How does a small protein grip the edge of a β-sheet, where backbone groups need hydrogen bonds and greasy side chains lie beside charged ones? That was the problem posed by this site on a DOMON-like domain-containing protein from Alphaproteobacteria.

The target sequence was: MTLRLPLLPHPDTPCAAVRTIEVELTQLGARRFALRYVVSGNIEAIEMPRHTAGASRADELWRHTCFEAFLRVGERRSYHEFNFAPSGEWNAYRLADYRQGMVREPCAEAPDITTISGGAVRPEEPPLLVLTATIDLERTLLPTDSPWHIGLSAIIEERNGTRSYWALKHPPGEPDFHHPDCFHLELPAARPV

The starting binder, an 86-residue miniprotein, was: MSEYKVRYKGYTITASPPEDGVRHPGKVKIVLSRPDGEIEAVRIIPVEDLVPAEAALTFEERLRIQRRIEERLVEEAERLKAEMAR

Backbone model:
């Protein structure tokens, strides 16, 4: 089953360039998800990487245009954060609690990032920027009989230096994708007992 | 016709109208570039081999067509890489 969910811009960081961001999520296995971030608007105004870096892990990808997914299983306080950059760079972290104990997740597979831009067949249609990635945590010991709580977000850096923060849900105050309220999507357990 | 650009496994694949559209009616130019920007292969193919003929009347249909174009560009890139290896 494929879900399609809009991301909302944070009210403190409006974005004139991007009209909409939608994320398609498909569960491929107990701990595997396919993600497709679809950005519509003035794509030429988005700061894009000058070089492709392949599937390298990198830190601080959130300083530039970056697509993110946060995953928590059941009632656990721990969670995972995935970062996907249009360059093909990525990372996966696990955190012990809200913004605490962040370490790289060694059992995450490379997300196989593909980015496509363009596609305006008719001149009146805005172009699209689409990033696809796969989350694969099958090598972890995460339980499969508990629901998933998932946050989906994006950071859009424009060429003029402006940043906007997009998420399924924003807590009150400044942008904070780690906030428990941002884990707004609930998926049933892959293998309920 | 606008340009399609795909970033895939470090490669960049672009599809655009050929420079001489009068000599290449109904064609698209595919350029496969390596991560360092060096052009690895160039191919001119019929537009129907890349762009599905079906109409895109809704946003969902447009997304479906763009996904198929992405898949075809990746397939063409893999084909070109295999041809270069022979």
């Amino acid at each position: 089953m494929t879900l399609r969910l809009p991301l909302l811009p944070h009210p403190d960081t409006p974005c004139a360039a991007v009209r909409t961001i939608e994320v398609e999520l498909t569960q491929l296995g107990a701990r595997r998800f396919a993600l497709r971030y679809v950005v519509s608007g003035n794509i030429e105004a988005i700061e894009m990487p000058r070089h492709t870096a392949g599937a390298s892990r990198a830190d601080e990808l959130w300083r530039h245009t970056c697509f993110e997914a946060f995953l928590r299983v059941g009632e656990r306080r721990s969670y995972h954060e995935f970062n996907f950059a249009p360059s093909g760079e990525w990372n996966a972290y696990r955190l012990a609690d809200y913004r605490q104990g962040m370490v790289r997740e060694p059992c995450a597979e490379a997300p196989d990032i593909t980015t496509i831009s363009g596609g305006a067949v008719r001149p009146e249609e805005p172009p699209l920027l689409v990033l696809t990635a796969t989350i694969d945590l099958e090598r972890t010991l995460l339980p499969t009989d508990s629901p998933w709580h998932i946050g989906l977000s994006a950071i859009i850096e424009e060429r003029n230096g402006t940043r906007s923060y997009w998420a399924l849900k924003h807590p009150p105050g400044e942008p904070d994708f780690h906030h428990p309220d941002c884990f707004h999507l609930e998926l049933p357990a892959a293998r309920p007992v | 016709m606008s340009e399609y650009k795909v970033r895939y496994k470090g490669y960049t694949i672009t599809a655009s109208p050929p420079e001489d559209g009068v000599r290449h009616p109904g064609k698209v130019k595919i350029v496969l570039s390596r991560p360092d920007g060096e052009i690895e292969a160039v191919r001119i193919i019929p537009v129907e081999d890349l762009v599905p003929a079906e109409a895109a009347l809704t946003f969902e249909e447009r997304l479906r067509i763009q996904r198929r174009i992405e898949e075809r560009l990746v397939e063409e890139a893999e084909r070109l890489k295999a041809e270069m290896a022979r």

The binder's first strand paired with target Thr115 and Ser117, while its helix lay across target Val38, Ile116 and Leu128. Nothing was measured in a lab: every structure and every outcome was a computed prediction.

## Design 1: Lys5→Glu

The binder bearing Lys5→Glu was predicted to stick far better than the starting design. Both residues made the same first-strand backbone bond with target Ser117. Nearby, however, binder Arg7 gained contacts with target His51 and Pro86, and binder Tyr11 bonded to that histidine. Negative charge may have suited this neighborhood, and the design became the running best.

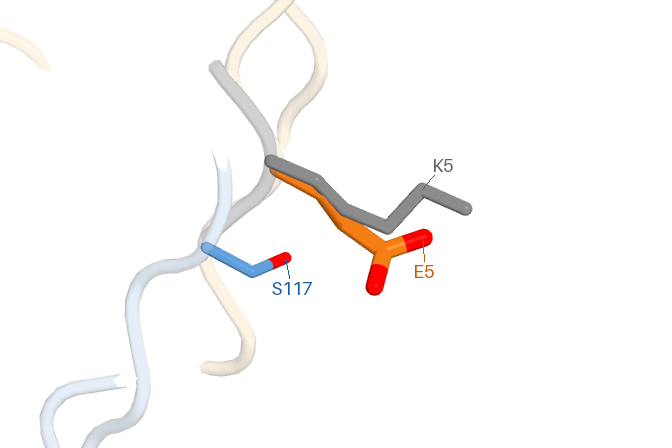
Lys5→Glu is shown by target Ser117, with the old side chain gray, the new one orange and the target blue. The close-ups each come from a single predicted structure, whose polar contacts are dashed; the text counts only contacts that most of the models share.

## Design 2: Glu5→Thr and Pro35→Ala

Together, Glu5→Thr and Pro35→Ala were strongly unfavorable for predicted binding. The strand pairing survived, and alanine kept proline's loop contacts with target His51, Thr52 and Ala53. Losses lay elsewhere, including binder Arg7's bond to target Pro86. Neither substitution could be blamed alone.

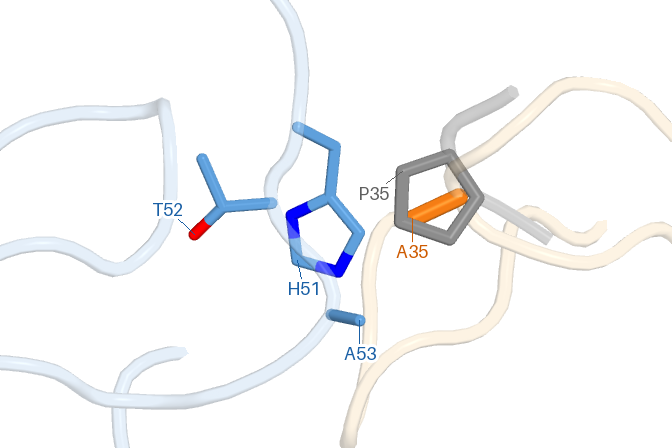
Pro35→Ala is shown with target His51, Thr52 and Ala53.

## Design 3: Glu5→Arg

With Glu5→Arg, predicted binding went sharply down. The backbone still paired with target Ser117, but binder Arg7 and Tyr11 let go of target His51. Both positive residues had now fared much worse than glutamate, suggesting a charge preference.

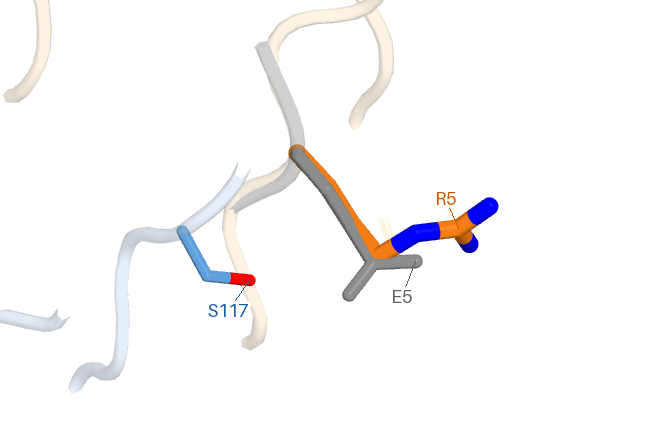
Glu5→Arg appears beside target Ser117.

## Design 4: Arg7→Tyr and Arg62→Leu

The binder bearing Arg7→Tyr and Arg62→Leu was expected to hold far more weakly than the running best. Arg7 had bonded to the backbone of target Pro49 and Pro86, while Arg62, on the binder's helix, had formed a salt bridge with target Glu125. Afterward the binder could not be placed reliably, leaving its new contacts unknown.

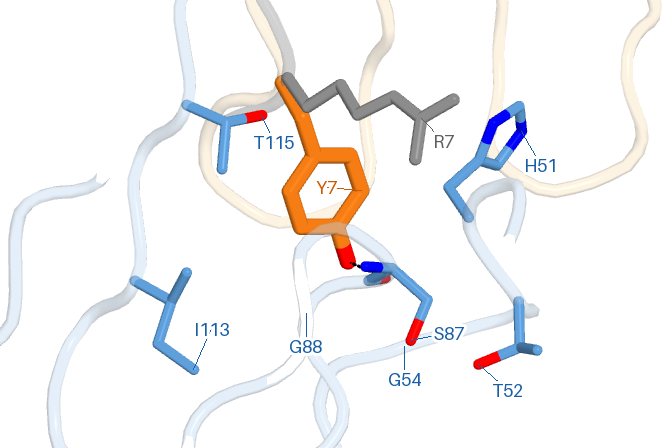
Arg7→Tyr is drawn among target residues including His51, Ser87 and Thr115.

## Design 5: Glu70→Ala

Glu70→Ala was unfavorable for modelled binding. From the helix, glutamate had rested against target Thr114 and Ile116, whereas alanine reached only the isoleucine. The shorter side chain probably left too much of that strand uncovered.

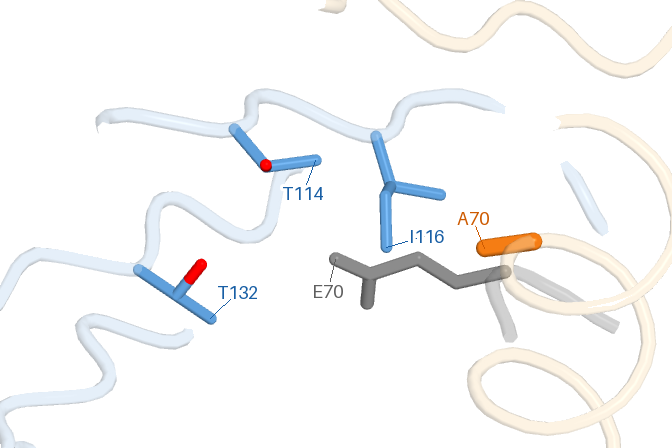
Glu70→Ala is shown with target Thr114, Ile116 and Thr132.

## Design 6: Glu70→Tyr

With Glu70→Tyr, predicted binding stayed about level. Tyrosine covered both target Thr114 and Ile116, although binder Arg67 lost its salt bridge to target Glu24. Reach seemed to matter more than charge here, and glutamate stayed.

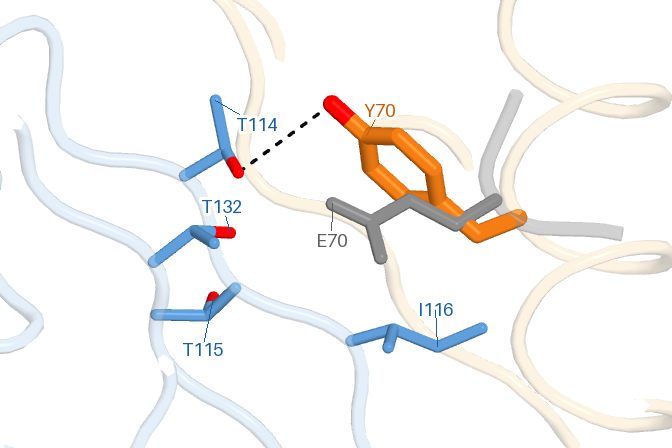
Glu70→Tyr appears with target Thr114, Thr115, Ile116 and Thr132.

## Design 7: Val74→Ser

The binder bearing Val74→Ser was predicted to stick far worse than the running best. This helix valine had made no lasting target contact, yet serine left the binder's placement uncertain. Perhaps a small polar residue weakened the binder's own core.

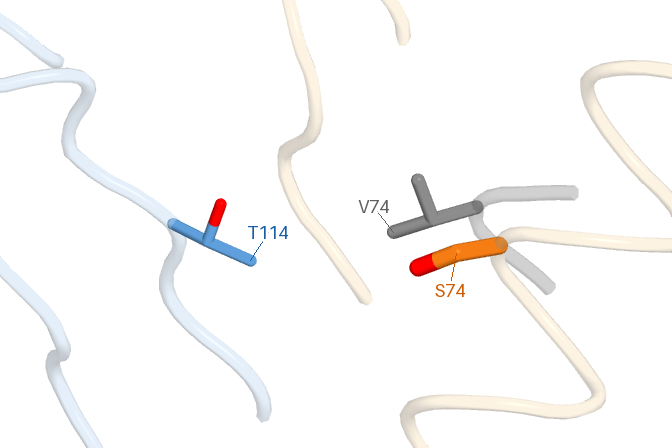
Val74→Ser is drawn with target Thr114.

## Design 8: Phe59→Met

Phe59→Met was roughly neutral for computed binding. Either side chain leaned from the helix onto target Leu128, so this hydrophobic contact apparently needed no aromatic ring. Phenylalanine was retained.

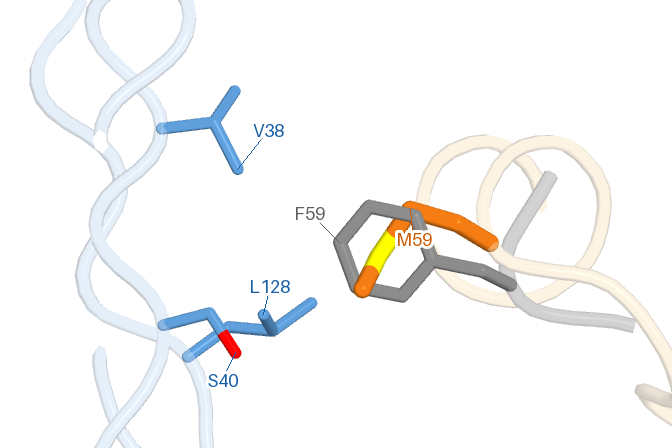
Phe59→Met is shown with target Val38, Ser40 and Leu128.

## Design 9: Thr14→Val and Leu80→Ile

With Thr14→Val and Leu80→Ile, predicted binding went up. Neither position, in the second strand and helix respectively, touched the target consistently before or after, and binder Pro35 lost contact with target Thr52. The contacts did not explain the gain, but both substitutions were carried forward.

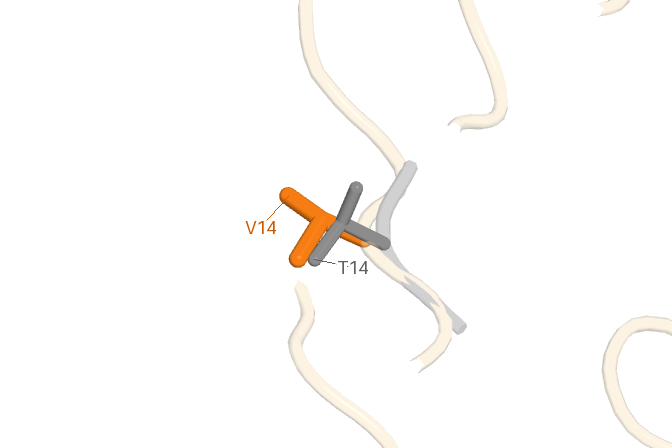
Thr14→Val is shown with no target residue near enough to draw.

## Design 10: Leu57→Lys

The binder bearing Leu57→Lys was expected to hold less well than the running best. Neither loop residue settled against the target. Binder Tyr4 and Ala55 actually gained contacts with target Gly119 and Arg122, respectively, so the cause remained unclear.

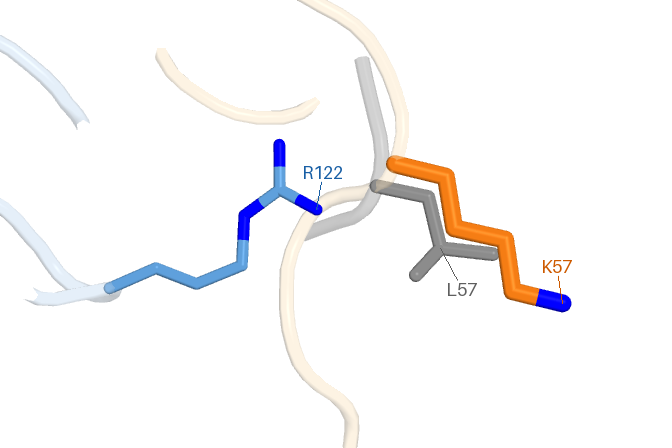
Leu57→Lys appears with target Arg122.

## Design 11: Arg7→Gln

Arg7→Gln was strongly unfavorable for predicted binding. Glutamine preserved the strand pairing with target Thr115, but gave up the packing against target Met48 and His51 and the bonds to target Pro49 and Pro86. Arginine's long reach and multiple hydrogen-bond donors probably suited those backbone carbonyls.

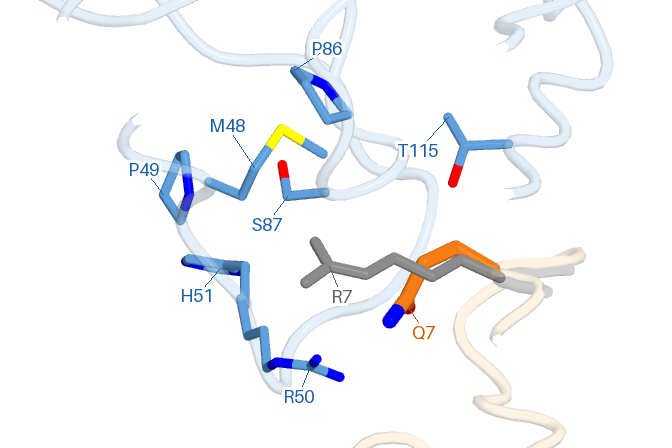
Arg7→Gln is drawn among target residues including Met48, Pro49, His51 and Pro86.

## Design 12: Gln66→Met

With Gln66→Met, modelled binding rose. Glutamine had reached from the helix to target Ile116 and Leu128; methionine kept both and added target Ser117 and Gly118. A flexible, nonpolar side chain plausibly fitted this greasy patch better than an amide. Although binder Ser2 lost its target contacts, this became the running best.

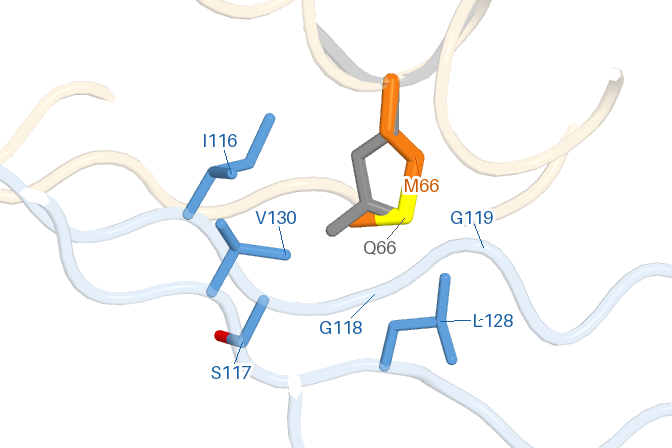
Gln66→Met is shown among target residues including Ile116, Ser117, Gly118 and Leu128.

## Design 13: Leu63→Asn

The binder bearing Leu63→Asn was predicted to stick about as well as the running best. Asparagine kept the helix's contact with target Val38 and added hydrogen bonds to target Glu24 and Arg36. Those bonds may only have repaid the cost of shedding water. Leucine stayed.

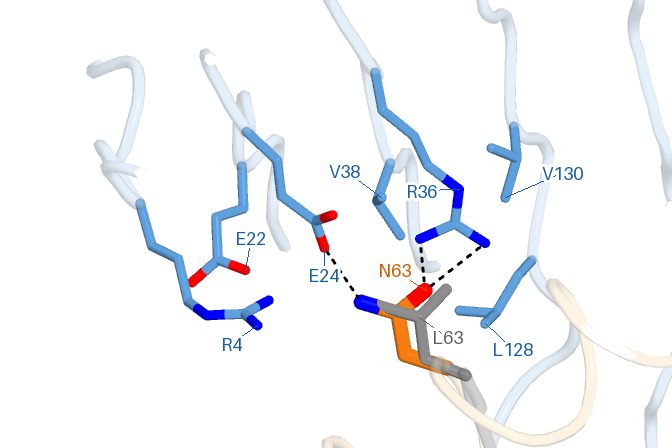
Leu63→Asn appears among target residues including Glu24, Arg36 and Val38.

## Design 14: Tyr4→Val

Tyr4→Val was unfavorable for computed binding. This first-strand tyrosine had lain over target Gly118 and Gly119, while valine touched target Ile116 instead. Binder Arg62 also lost its bond to target Gly119. Glycines leave the backbone exposed, and a broad ring probably covered it better.

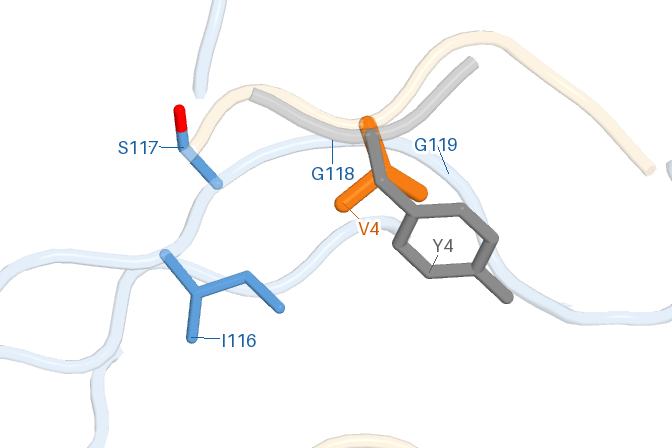
Tyr4→Val is drawn with target Ile116 through Gly119.

## Design 15: Tyr4→Asp and Arg7→Tyr

With Tyr4→Asp and Arg7→Tyr, predicted binding fell steeply. Aspartate bonded to the target backbone from Gly119 to Val121, and the new tyrosine traded target Pro49, His51 and Pro86 for Ser87 and Gly88. Binder Glu5 even gained a salt bridge with target Arg50, but binder Tyr8, Gly10 and Arg62 each lost a contact. The new polar links apparently could not compensate.

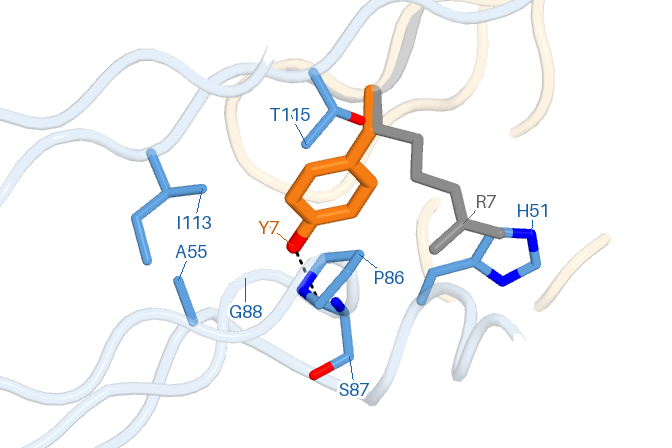
Arg7→Tyr is shown among target residues including Pro86, Ser87 and Gly88.

## Design 16: Leu57→Phe

The binder bearing Leu57→Phe was expected to hold about as well as the running best. Both loop residues merely grazed target Glu125. A salt bridge appeared between binder Glu70 and target Arg36 without evident benefit, and leucine was kept.

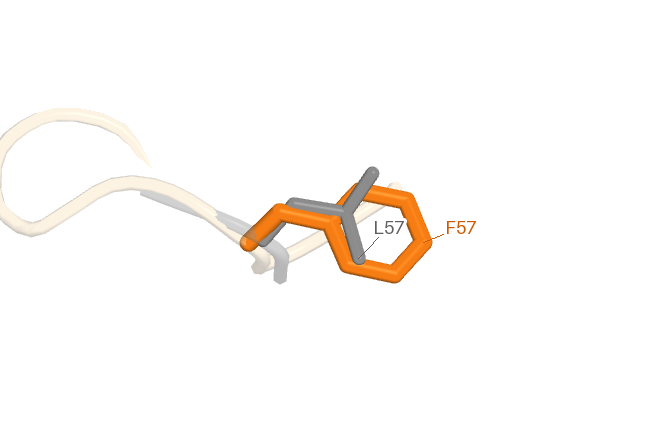
Leu57→Phe appears without target residues, none being close enough to draw.

## Design 17: Tyr4→Glu and Arg7→Tyr

Together, Tyr4→Glu and Arg7→Tyr were strongly unfavorable for predicted binding. Glutamate touched target Gly118 but not Gly119. The new tyrosine stayed against target His51 and bonded to target Thr52, yet lacked arginine's bonds to target Pro49 and Pro86. Every design containing Arg7→Tyr had fared poorly, though none tested it alone.

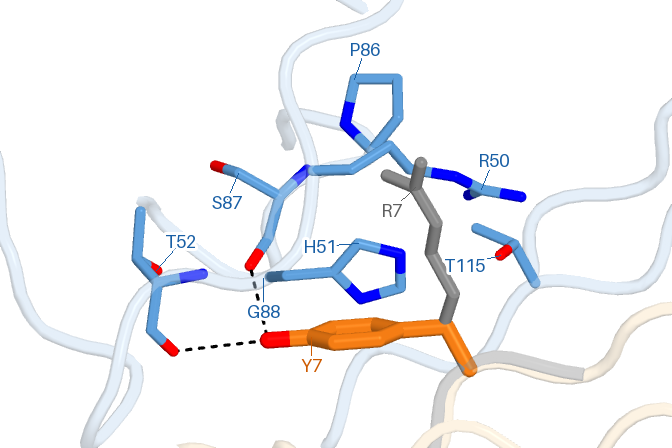
Arg7→Tyr is drawn among target residues including His51, Thr52, Ser87 and Gly88.

## Design 18: Arg7→Thr and Tyr11→Phe

With Arg7→Thr and Tyr11→Phe, predicted binding stayed essentially put. Arginine's contacts with the target loops vanished, as did the second strand's bond to target His51. However, threonine added a hydrogen bond to target Thr115 on top of the backbone pairing. That may have compensated, although phenylalanine's share could not be separated. Neither substitution was kept.

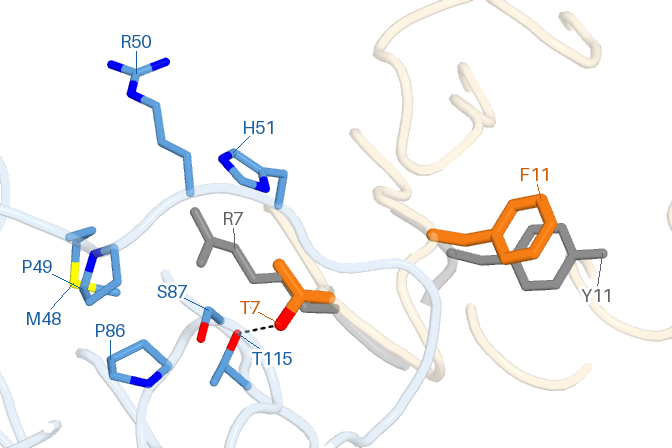
Arg7→Thr and Tyr11→Phe are shown among target residues including Pro49, His51, Pro86 and Thr115.

## What the predictions favored

The overall best was design 12, which carried Lys5→Glu, Thr14→Val, Gln66→Met and Leu80→Ile and was predicted to bind far better than the start, in a confidently modelled complex.

Its sequence was: MSEYEVRYKGYTIVASPPEDGVRHPGKVKIVLSRPDGEIEAVRIIPVEDLVPAEAALTFEERLRIMRRIEERLVEEAERIKAEMAR

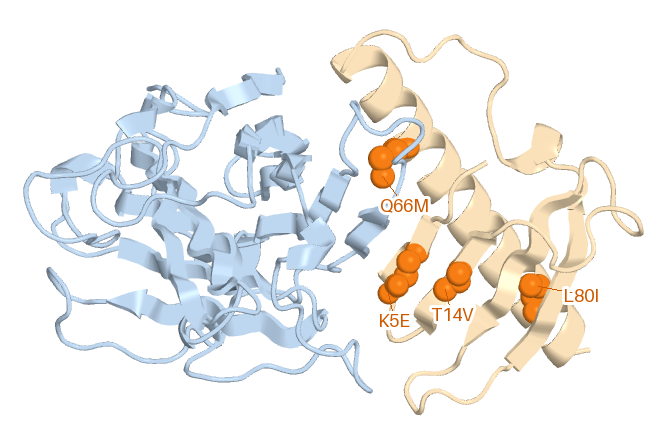
The final complex is shown with the target pale blue, the binder pale orange and the side chains changed from the start as orange spheres.

The predictions favored a binder strand paired with target Thr115 and Ser117. Along it, they preferred tyrosine at position 4 over the target's glycines, glutamate at 5, and arginine at 7 reaching the target's loop backbones. Threonine at 7 was tolerated alongside phenylalanine at 11.

On the binder's helix, they favored nonpolar methionine at 66 against target Ile116 and Leu128, and a side chain at 70 long enough to reach target Thr114. Position 59 accepted either hydrophobic residue tried, and extra hydrogen bonds at 63 brought no clear gain. Binder Arg62 held a salt bridge to target Glu125, though its worth was never isolated.

The binder substitutions to avoid, by these predictions, were a positive charge at 5, lysine at 57, valine at 4, glutamine at 7, alanine at 70 and the pairs containing tyrosine at 7. Positions without steady target contact mattered too: valine at 14 and isoleucine at 80 helped as a pair, and valine at 74 was strongly preferred to serine.